Client: A phenylalanine sits in a loop in the middle of my site, on a Bro-N domain-containing protein from Bacteroidaceae. I have a nanobody design against it.

The target is: MVRKGFFEIEPAPGKPEGISVRIEPGADGDVWMTVNDIVKAYGVFYQTVRAGLKALKKSGDFDEYRDVKIERFTYKGKTCSIELYNLRIVIALGFKMNGLTCQRFRKWVASRLAESYQRKPSALFLYMGKDTFIS

The starting nanobody is: EVQLVESGGGLVQPGGSLRLSCAASGYIFSIYQMGWYRQAPGKGREFVAAITRSGNTDYADSVKGRFTISRDNSKNTVYLQMNSLRAEDTAVYYCAAYDPNHPLGFYWGQGTQVTVSS

Computed backbone of the complex, before any changes:
């Protein structure tokens, strides 16, 4: 059994965004999740995840060769297959879908990215471009 | 295992109403949402409405304001009240029970035909 990694969002009332996010890479350094896993992580309706995936495909943010793989398994004597989506797609879905957990996740991501640049201002300012702070 | 038994389909005139029922039995405690999908001839199966155990609902845009999903927790039964029916609502309506721990995600009913015609 190949480790697929783990992406989980938990309520955390004492945290600024109200959530705690845990990401653990799998054997290949990525995280691979089914639609069912994504539903559980964000607490959204199944059809919300499907619509988000369709929107990512339409917008070109979706690379089927890199971002999707197929896992085959047997269920009640039948060969079945299921799609797995990588961490990049799982994160992108949090920005496409409506829902309280998705909203909190977006704030969590934005805070972490902004905080990263603030901790290393000289290097980050060079990479972010000078116009961000002067205009 | 979960079993779903649908009823309430039929023939109705445009502007009319129907009420579909879906009774769930078996191991239902892991079901996150129940709802309705429909499939018209020559088309794929499309989402209609869903309801969670806590009563949160979601609707396809094409049915908002005309259809109402509801739940009787004491009977493990979900209802779809369909008002102001149109010819384009003609389809086989499938009850669906979603369980994210199920390898395929869904248990499906047998379907019930709804025909809207003069």
């Amino acid at each position: 059994m190949v480790r697929k990694g783990f992406f989980e969002i938990e309520p955390a009332p004492g945290k600024p965004e109200g959530i705690s996010v845990r990401i653990e890479p799998g054997a290949d350094g990525d995280v691979w999740m089914t639609v069912n896993d994504i539903v559980k992580a964000y607490g959204v309706f199944y059809q919300t995840v499907r619509a988000g995936l369709k929107a990512l495909k339409k917008s070109g943010d979706f690379d089927e060769y890199r971002d999707v793989k197929i896992e085959r398994f047997t269920y009640k004597g039948k060969t079945c297959s299921i799609e797995l989506y990588n961490l990049r797609i799982v994160i992108a879905l949090g920005f496409k879908m409506n829902g309280l957990t998705c909203q909190r996740f977006r704030k969590w991501v934005a805070s972490r990215l902004a905080e990263s640049y603030q901790r290393k201002p000289s290097a980050l300012f060079l990479y972010m471009g000078k116009d961000t702070f002067i205009s | 295992e979960v079993q779903l038994v649908e009823s309430g389909g039929g023939l109705v005139q445009p502007g009319g109403s129907l009420r579909l029922s879906c009774a769930a039995s078996g191991y239902i405690f892991s079901i996150y949402q129940m709802g309705w999908y429909r499939q018209a001839p020559g088309k794929g199966r499309e989402f209609v409405a869903a309801i969670t155990r806590s009563g949160n609902t979601d609707y396809a845009d094409s049915v908002k304001g005309r259809f109402t999903i509801s739940r009787d927790n004491s009977k493990n039964t979900v209802y779809l009240q369909m008002n102001s029916l149109r010819a384009e609502d003609t389809a086989v309506y499938y009850c669906a029970a979603y369980d994210p721990n199920h390898p395929l995600g869904f248990y499906w009913g047998q379907g019930t035909q709804v025909t809207v015609s003069s």

How do they meet?

Consultant: That residue is the target's Phe45, numbering each chain sequentially rather than by an antibody scheme. The binder surrounds it with Gln33 from CDR1 and Ala50, Thr52 and Asp58 from CDR2. CDR3 covers the target helix bearing Asn36, Val39 and Lys40, and reaches strand residues Phe73, Tyr75 and Cys80. Every structure and binding change here comes from computational prediction, with no laboratory measurement behind it.

Client: The starting design is our template until something beats it. What happens with the binder's Gln33 to Arg together with Asn56 to Leu?

Consultant: The pair is predicted to weaken binding greatly. Gln33 rests against the target's Phe45 and hydrogen-bonds to Gln47 and the backbone of Tyr46, whereas Asn56, in CDR2, only grazes Phe45. The variant cannot be placed reliably on the target. A long, charged arginine probably cannot reproduce glutamine's bonds, but the trial does not separate the replacements.

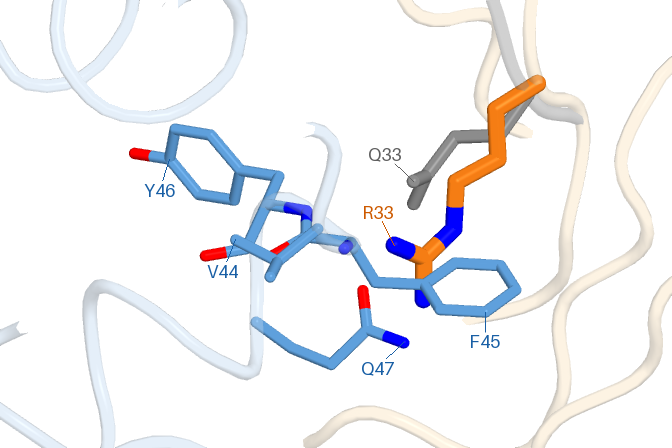
Gln33 to Arg, overlaid on the template's pose, with the old side chain gray, the new one orange and target residues Val44, Phe45, Tyr46 and Gln47 blue. Throughout, dashed lines are the polar contacts of just the one model drawn; the text goes by what most predictions agree on, which may be fewer bonds.

Client: What about Thr57 to Ala, in CDR2?

Consultant: That is a predicted loss. Both residues only brush the target's Phe45, so the contacts don't explain it. Threonine's branched side chain may help hold the local backbone in shape.

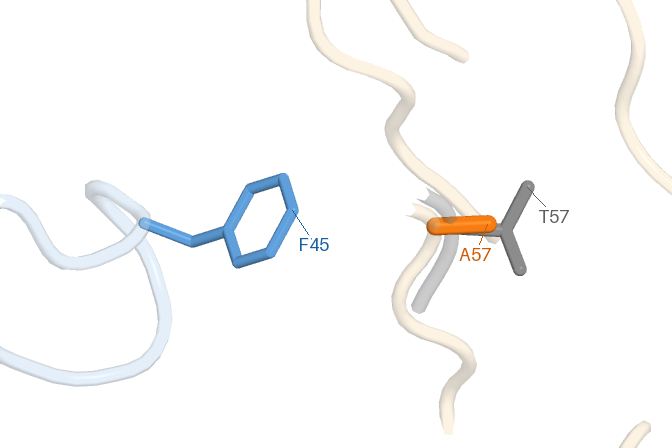
Thr57 to Ala, near the target's Phe45.

Client: And Tyr98 to Arg, in CDR3?

Consultant: The predicted loss is large. Tyr98 hydrogen-bonds to the target's Asn36 and lies against Asn36, Val39 and Tyr46. With arginine, no dependable complex emerges. This partly nonpolar patch likely suits a flat ring with a polar tip better than a flexible, charged chain.

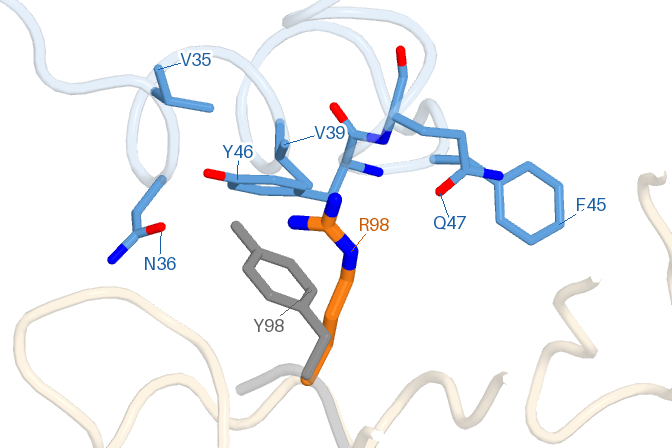
Tyr98 to Arg, overlaid on the template's pose beside the target's Asn36, Val39 and Tyr46.

Client: How does Asn56 to Asp fare in CDR2?

Consultant: Predicted binding is essentially unchanged. Aspartate is about the size of asparagine and skims the target's Phe45 just as lightly, so its charge seems to matter little here. The template stays.

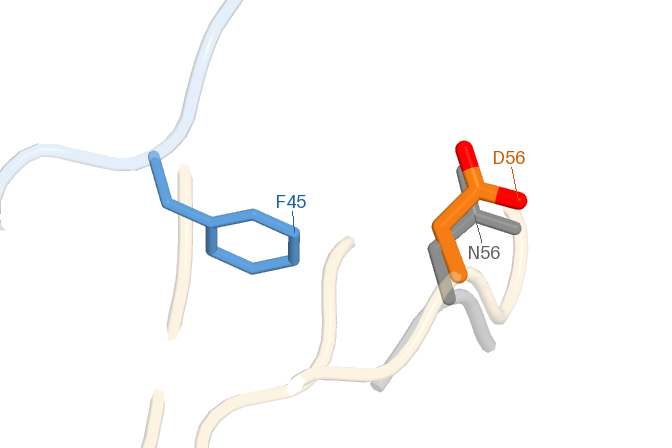
Asn56 to Asp, near the target's Phe45.

Client: What does His102 to Leu do in CDR3?

Consultant: It is predicted to strengthen binding, and Leu102 enters the template. Histidine leans on the target's Tyr75 and hydrogen-bonds to it. Leucine gives up those contacts, keeping only the bond from its own backbone to the target's Asn36. The contacts therefore don't account for the gain, though they suggest that histidine's bond to Tyr75 is dispensable.

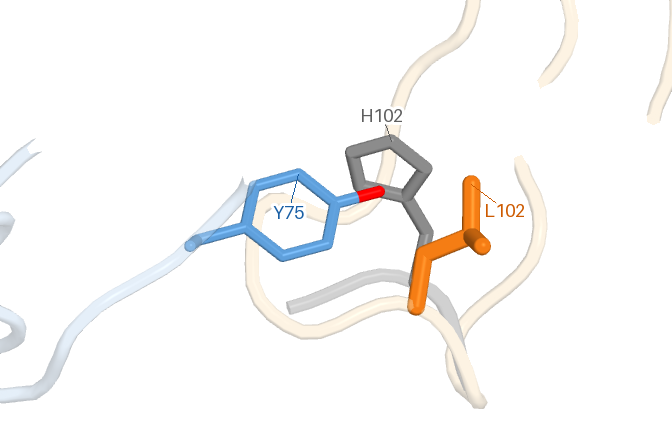
His102 to Leu, beside the target's Tyr75.

Client: And Ala50 to Leu, in CDR2?

Consultant: This is predicted to weaken binding sharply. Alanine's methyl group sits directly against the target's Phe45, and the leucine variant has no trustworthy placement. The ring probably needs the room that a small residue leaves, so added hydrophobic bulk would crowd it out.

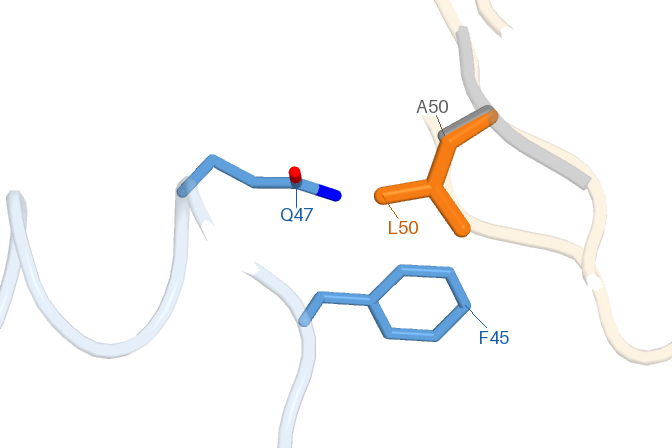
Ala50 to Leu, overlaid on the template's pose beside the target's Phe45 and Gln47.

Client: Suppose Asp58 to Pro in CDR2 comes with Asn101 to Phe in CDR3?

Consultant: Together they bring a large predicted loss. Asp58 touches the target's Phe45 and hydrogen-bonds to Gln47, while Asn101 bonds to the target's Lys40. How the variant would sit is uncertain. Proline could distort the backbone, and phenylalanine's side chain cannot make asparagine's hydrogen bond, so either or both may be responsible.

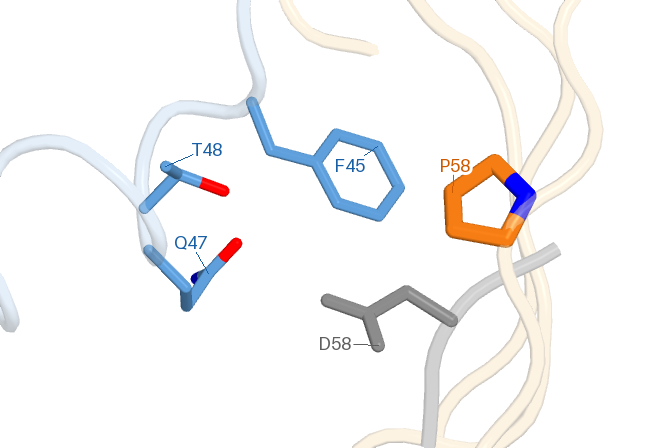
Asp58 to Pro, with the target's Phe45, Gln47 and Thr48.

Client: What about the binder's Asp58 to Leu, alone?

Consultant: That gives a predicted gain, and the template now carries Leu58 with Leu102. The hydrogen bond to the target's Gln47 goes, while contact with Phe45 remains. A nonpolar neighbor plausibly suits that ring better than a carboxylate, which is costly to pull out of water.

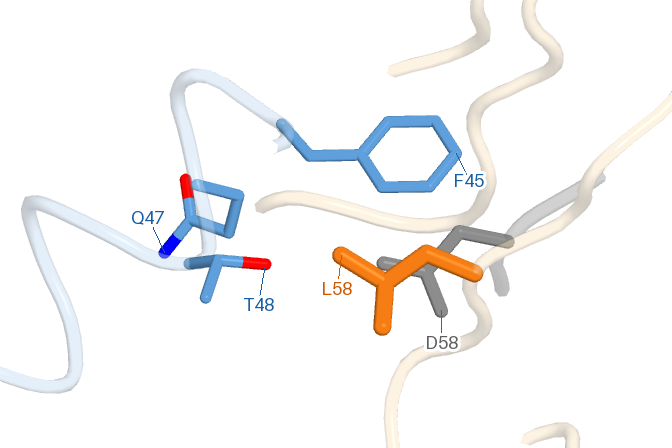
Asp58 to Leu, with the target's Phe45, Gln47 and Thr48.

Client: And Leu58 to Tyr at the same spot?

Consultant: Binding is predicted to weaken greatly. Tyrosine still lies against the target's Phe45, but the binder's Gln33 loses its hydrogen bond to the backbone of the target's Tyr46. The larger side chain may nudge the target loop out of position, disturbing a bond elsewhere. Leu58 stays.

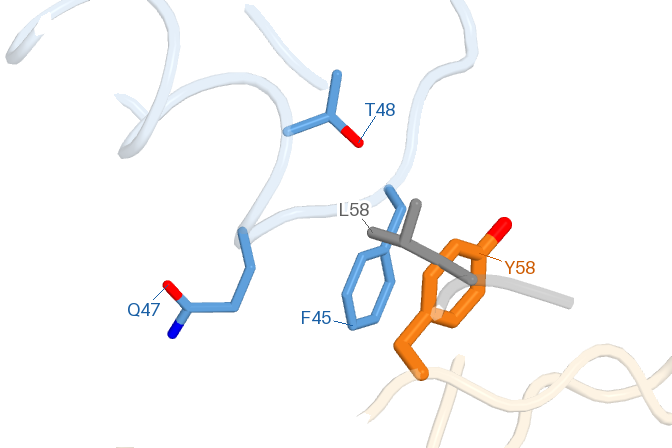
Leu58 to Tyr, with the target's Phe45, Gln47 and Thr48.

Client: How does Tyr98 to Arg do on this updated template?

Consultant: It is again a large predicted loss, with no reliable bound arrangement. The new leucines apparently cannot make up for tyrosine's fit against the target's Asn36, Val39 and Tyr46.

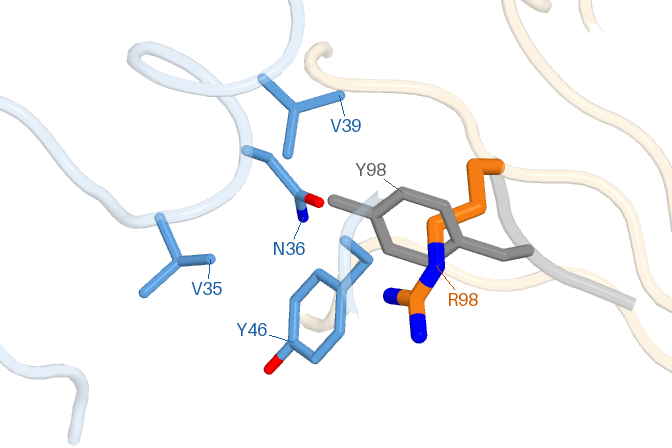
Tyr98 to Arg, with the target's Val35, Asn36, Val39 and Tyr46.

Client: What of Thr52 to Trp, in CDR2?

Consultant: The replacement is predicted to weaken binding severely. Threonine nestles against the target's Phe45, whereas the tryptophan variant finds no convincing position. Aromatic rings can stack well, but only given space, and an indole is probably too big here.

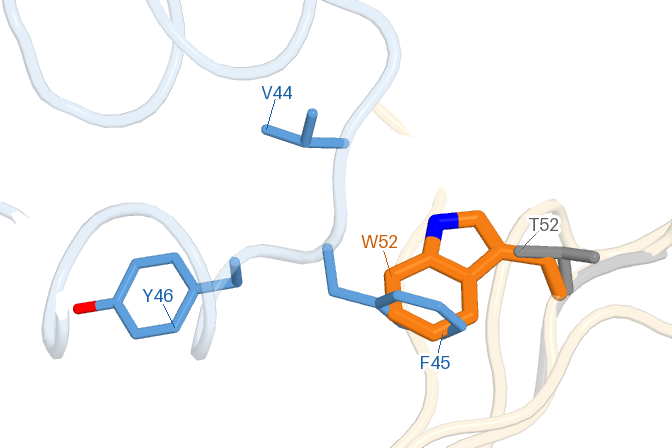
Thr52 to Trp, overlaid on the template's pose beside the target's Val44, Phe45 and Tyr46.

Client: And Leu102 to Phe, in CDR3?

Consultant: Predicted binding stays about level, so the template keeps leucine. Phenylalanine preserves the backbone bond to the target's Asn36 and reaches Tyr75, but the binder's Pro103 loses its own contact with that tyrosine. The exchange may simply cancel out.

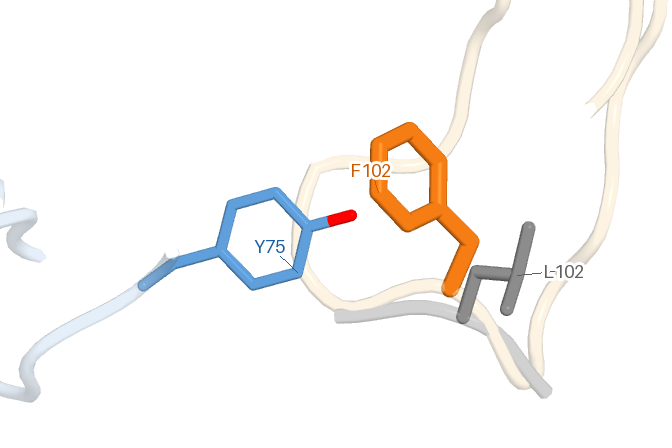
Leu102 to Phe, beside the target's Tyr75.

Client: What happens with Leu58 to His in CDR2 plus Leu104 to Glu in CDR3?

Consultant: A large predicted loss follows. In the template, Leu58 meets the target's Phe45, and Leu104 rests on the target's Tyr75 and Cys80. The variant's placement is too uncertain to read. Both replacements bring polar groups to largely nonpolar surfaces, a likely cost, though neither can be singled out.

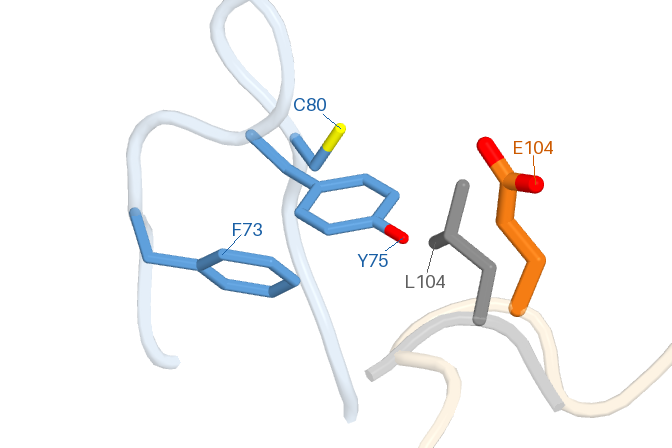
Leu104 to Glu, overlaid on the template's pose beside the target's Phe73, Tyr75 and Cys80.

Client: How about Phe29 to Tyr in CDR1 with Asn56 to Arg in CDR2?

Consultant: They are predicted to strengthen binding, and both join the template. Binder position 29 makes no lasting target contact with either side chain. Where Asn56 only grazes the target's Phe45, Arg56 lies against it and hydrogen-bonds to the backbone of Gly43. The binder's Tyr32 also settles against Gly43 and bonds to its backbone. Arginine's long stem and hydrogen-donating tip seem well suited to this loop, but no trial isolates it, so Tyr29 may contribute.

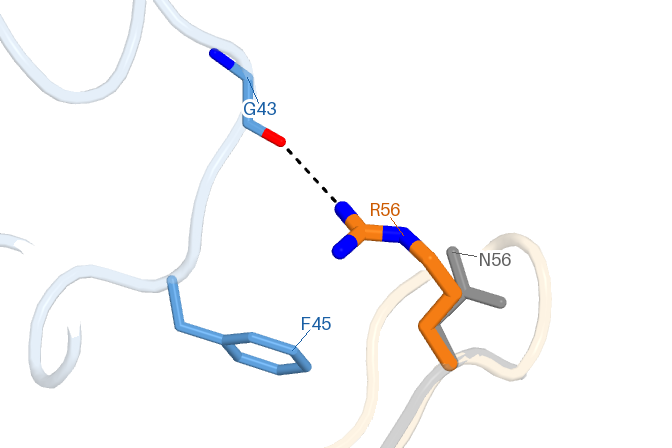
Asn56 to Arg, with the target's Gly43 and Phe45.

Client: With those in the template, what does Tyr98 to Arg do?

Consultant: It is still predicted to weaken binding greatly, and no credible complex forms in the model. The same result on different templates suggests that tyrosine's contacts with the target's Asn36, Val39 and Tyr46 are central, or at least that arginine fits there poorly.

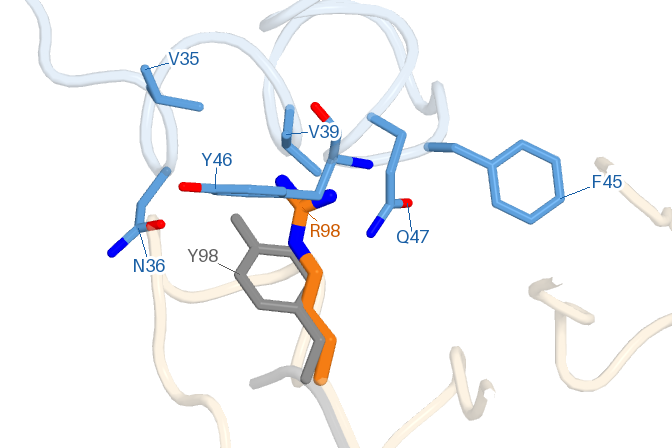
Tyr98 to Arg, overlaid on the template's pose near the target's Asn36, Val39 and Tyr46.

Client: And Thr52 to Tyr, in CDR2?

Consultant: That trial shows a large predicted loss. Tyrosine keeps contact with the target's Phe45, but the binder's Tyr32 comes away from the target's Gly43 and loses its bonds to the Gly43 and Val44 backbones. Instead it touches the target's Lys40, while the backbone of the binder's Pro100 bonds to the target's Asn36. Bulk seems to be the trouble, as with tryptophan, here shifting CDR1 off the target loop.

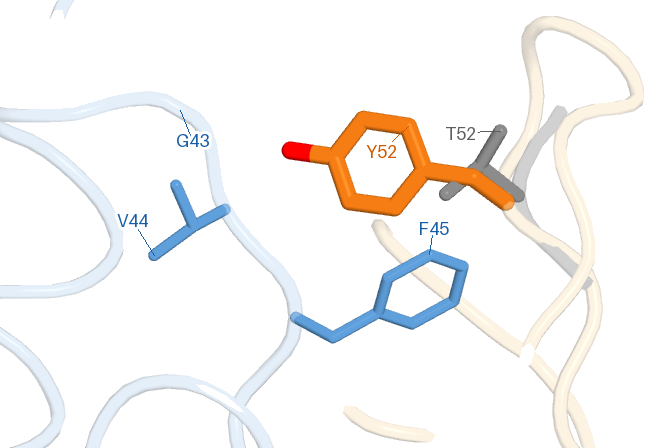
Thr52 to Tyr, with the target's Gly43, Val44 and Phe45.

Client: What about the binder's Gln33 to Met with Leu58 to Glu?

Consultant: The combination is predicted to weaken binding sharply, and it yields no dependable pose. Methionine cannot reproduce glutamine's hydrogen bonds to the target's Gln47 and Tyr46 backbone, and glutamate would return a negative charge to the side of Phe45. Both are plausible causes, and their shares are unknown.

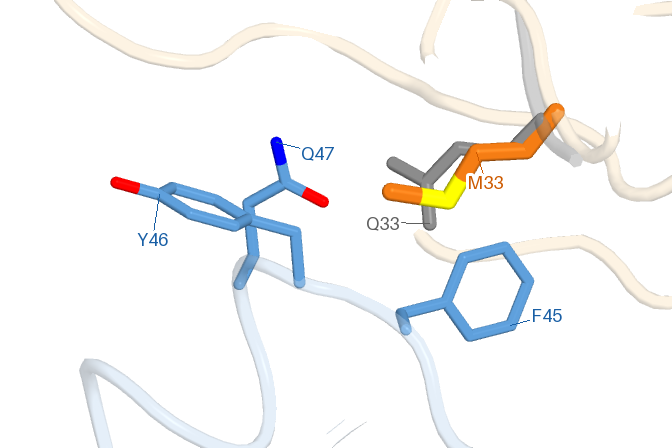
Gln33 to Met, overlaid on the template's pose beside the target's Phe45, Tyr46 and Gln47.

Client: Which design comes out best overall?

Consultant: The one carrying Phe29 to Tyr, Asn56 to Arg, Asp58 to Leu and His102 to Leu. It shows a large predicted gain over the start, and its interface is modelled with confidence.

Its sequence is: EVQLVESGGGLVQPGGSLRLSCAASGYIYSIYQMGWYRQAPGKGREFVAAITRSGRTLYADSVKGRFTISRDNSKNTVYLQMNSLRAEDTAVYYCAAYDPNLPLGFYWGQGTQVTVSS

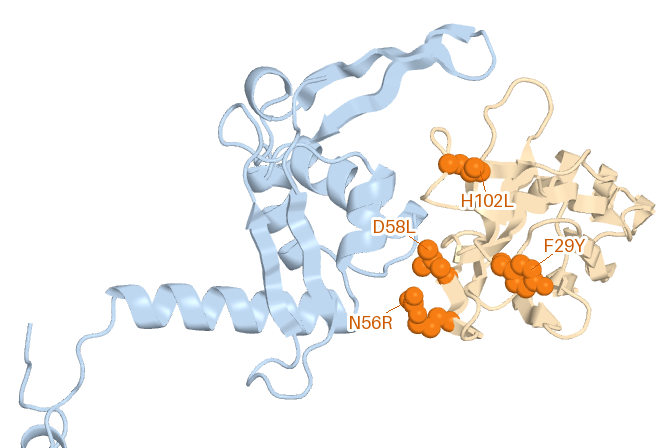
The whole final complex, with the target pale blue, the binder pale orange and the side chains that differ from the start as orange spheres.

Client: So what does this target want from a binder?

Consultant: The predictions favor a snug, mostly nonpolar cradle for the target's Phe45, with small side chains at binder positions 50 and 52 and leucine at 58. Around it they favor hydrogen bonds to the target's backbone, from Gln33 to Tyr46, from Tyr32 to Gly43 and Val44, and from Arg56, seen only alongside Tyr29, to Gly43. Threonine is preferred to alanine at binder position 57.

In CDR3, they favor keeping Tyr98 against the target's Asn36, Val39 and Tyr46, and leucine or phenylalanine at 102. The best design also retains nonpolar Pro103 and Leu104 over the target's strands, though neither is varied alone.

They argue against bulk at binder positions 50 and 52, tyrosine at 58 and arginine at 98. Less certainly, since the evidence comes from paired replacements, they discourage giving up Gln33 or swapping Leu58 or Leu104 for glutamate.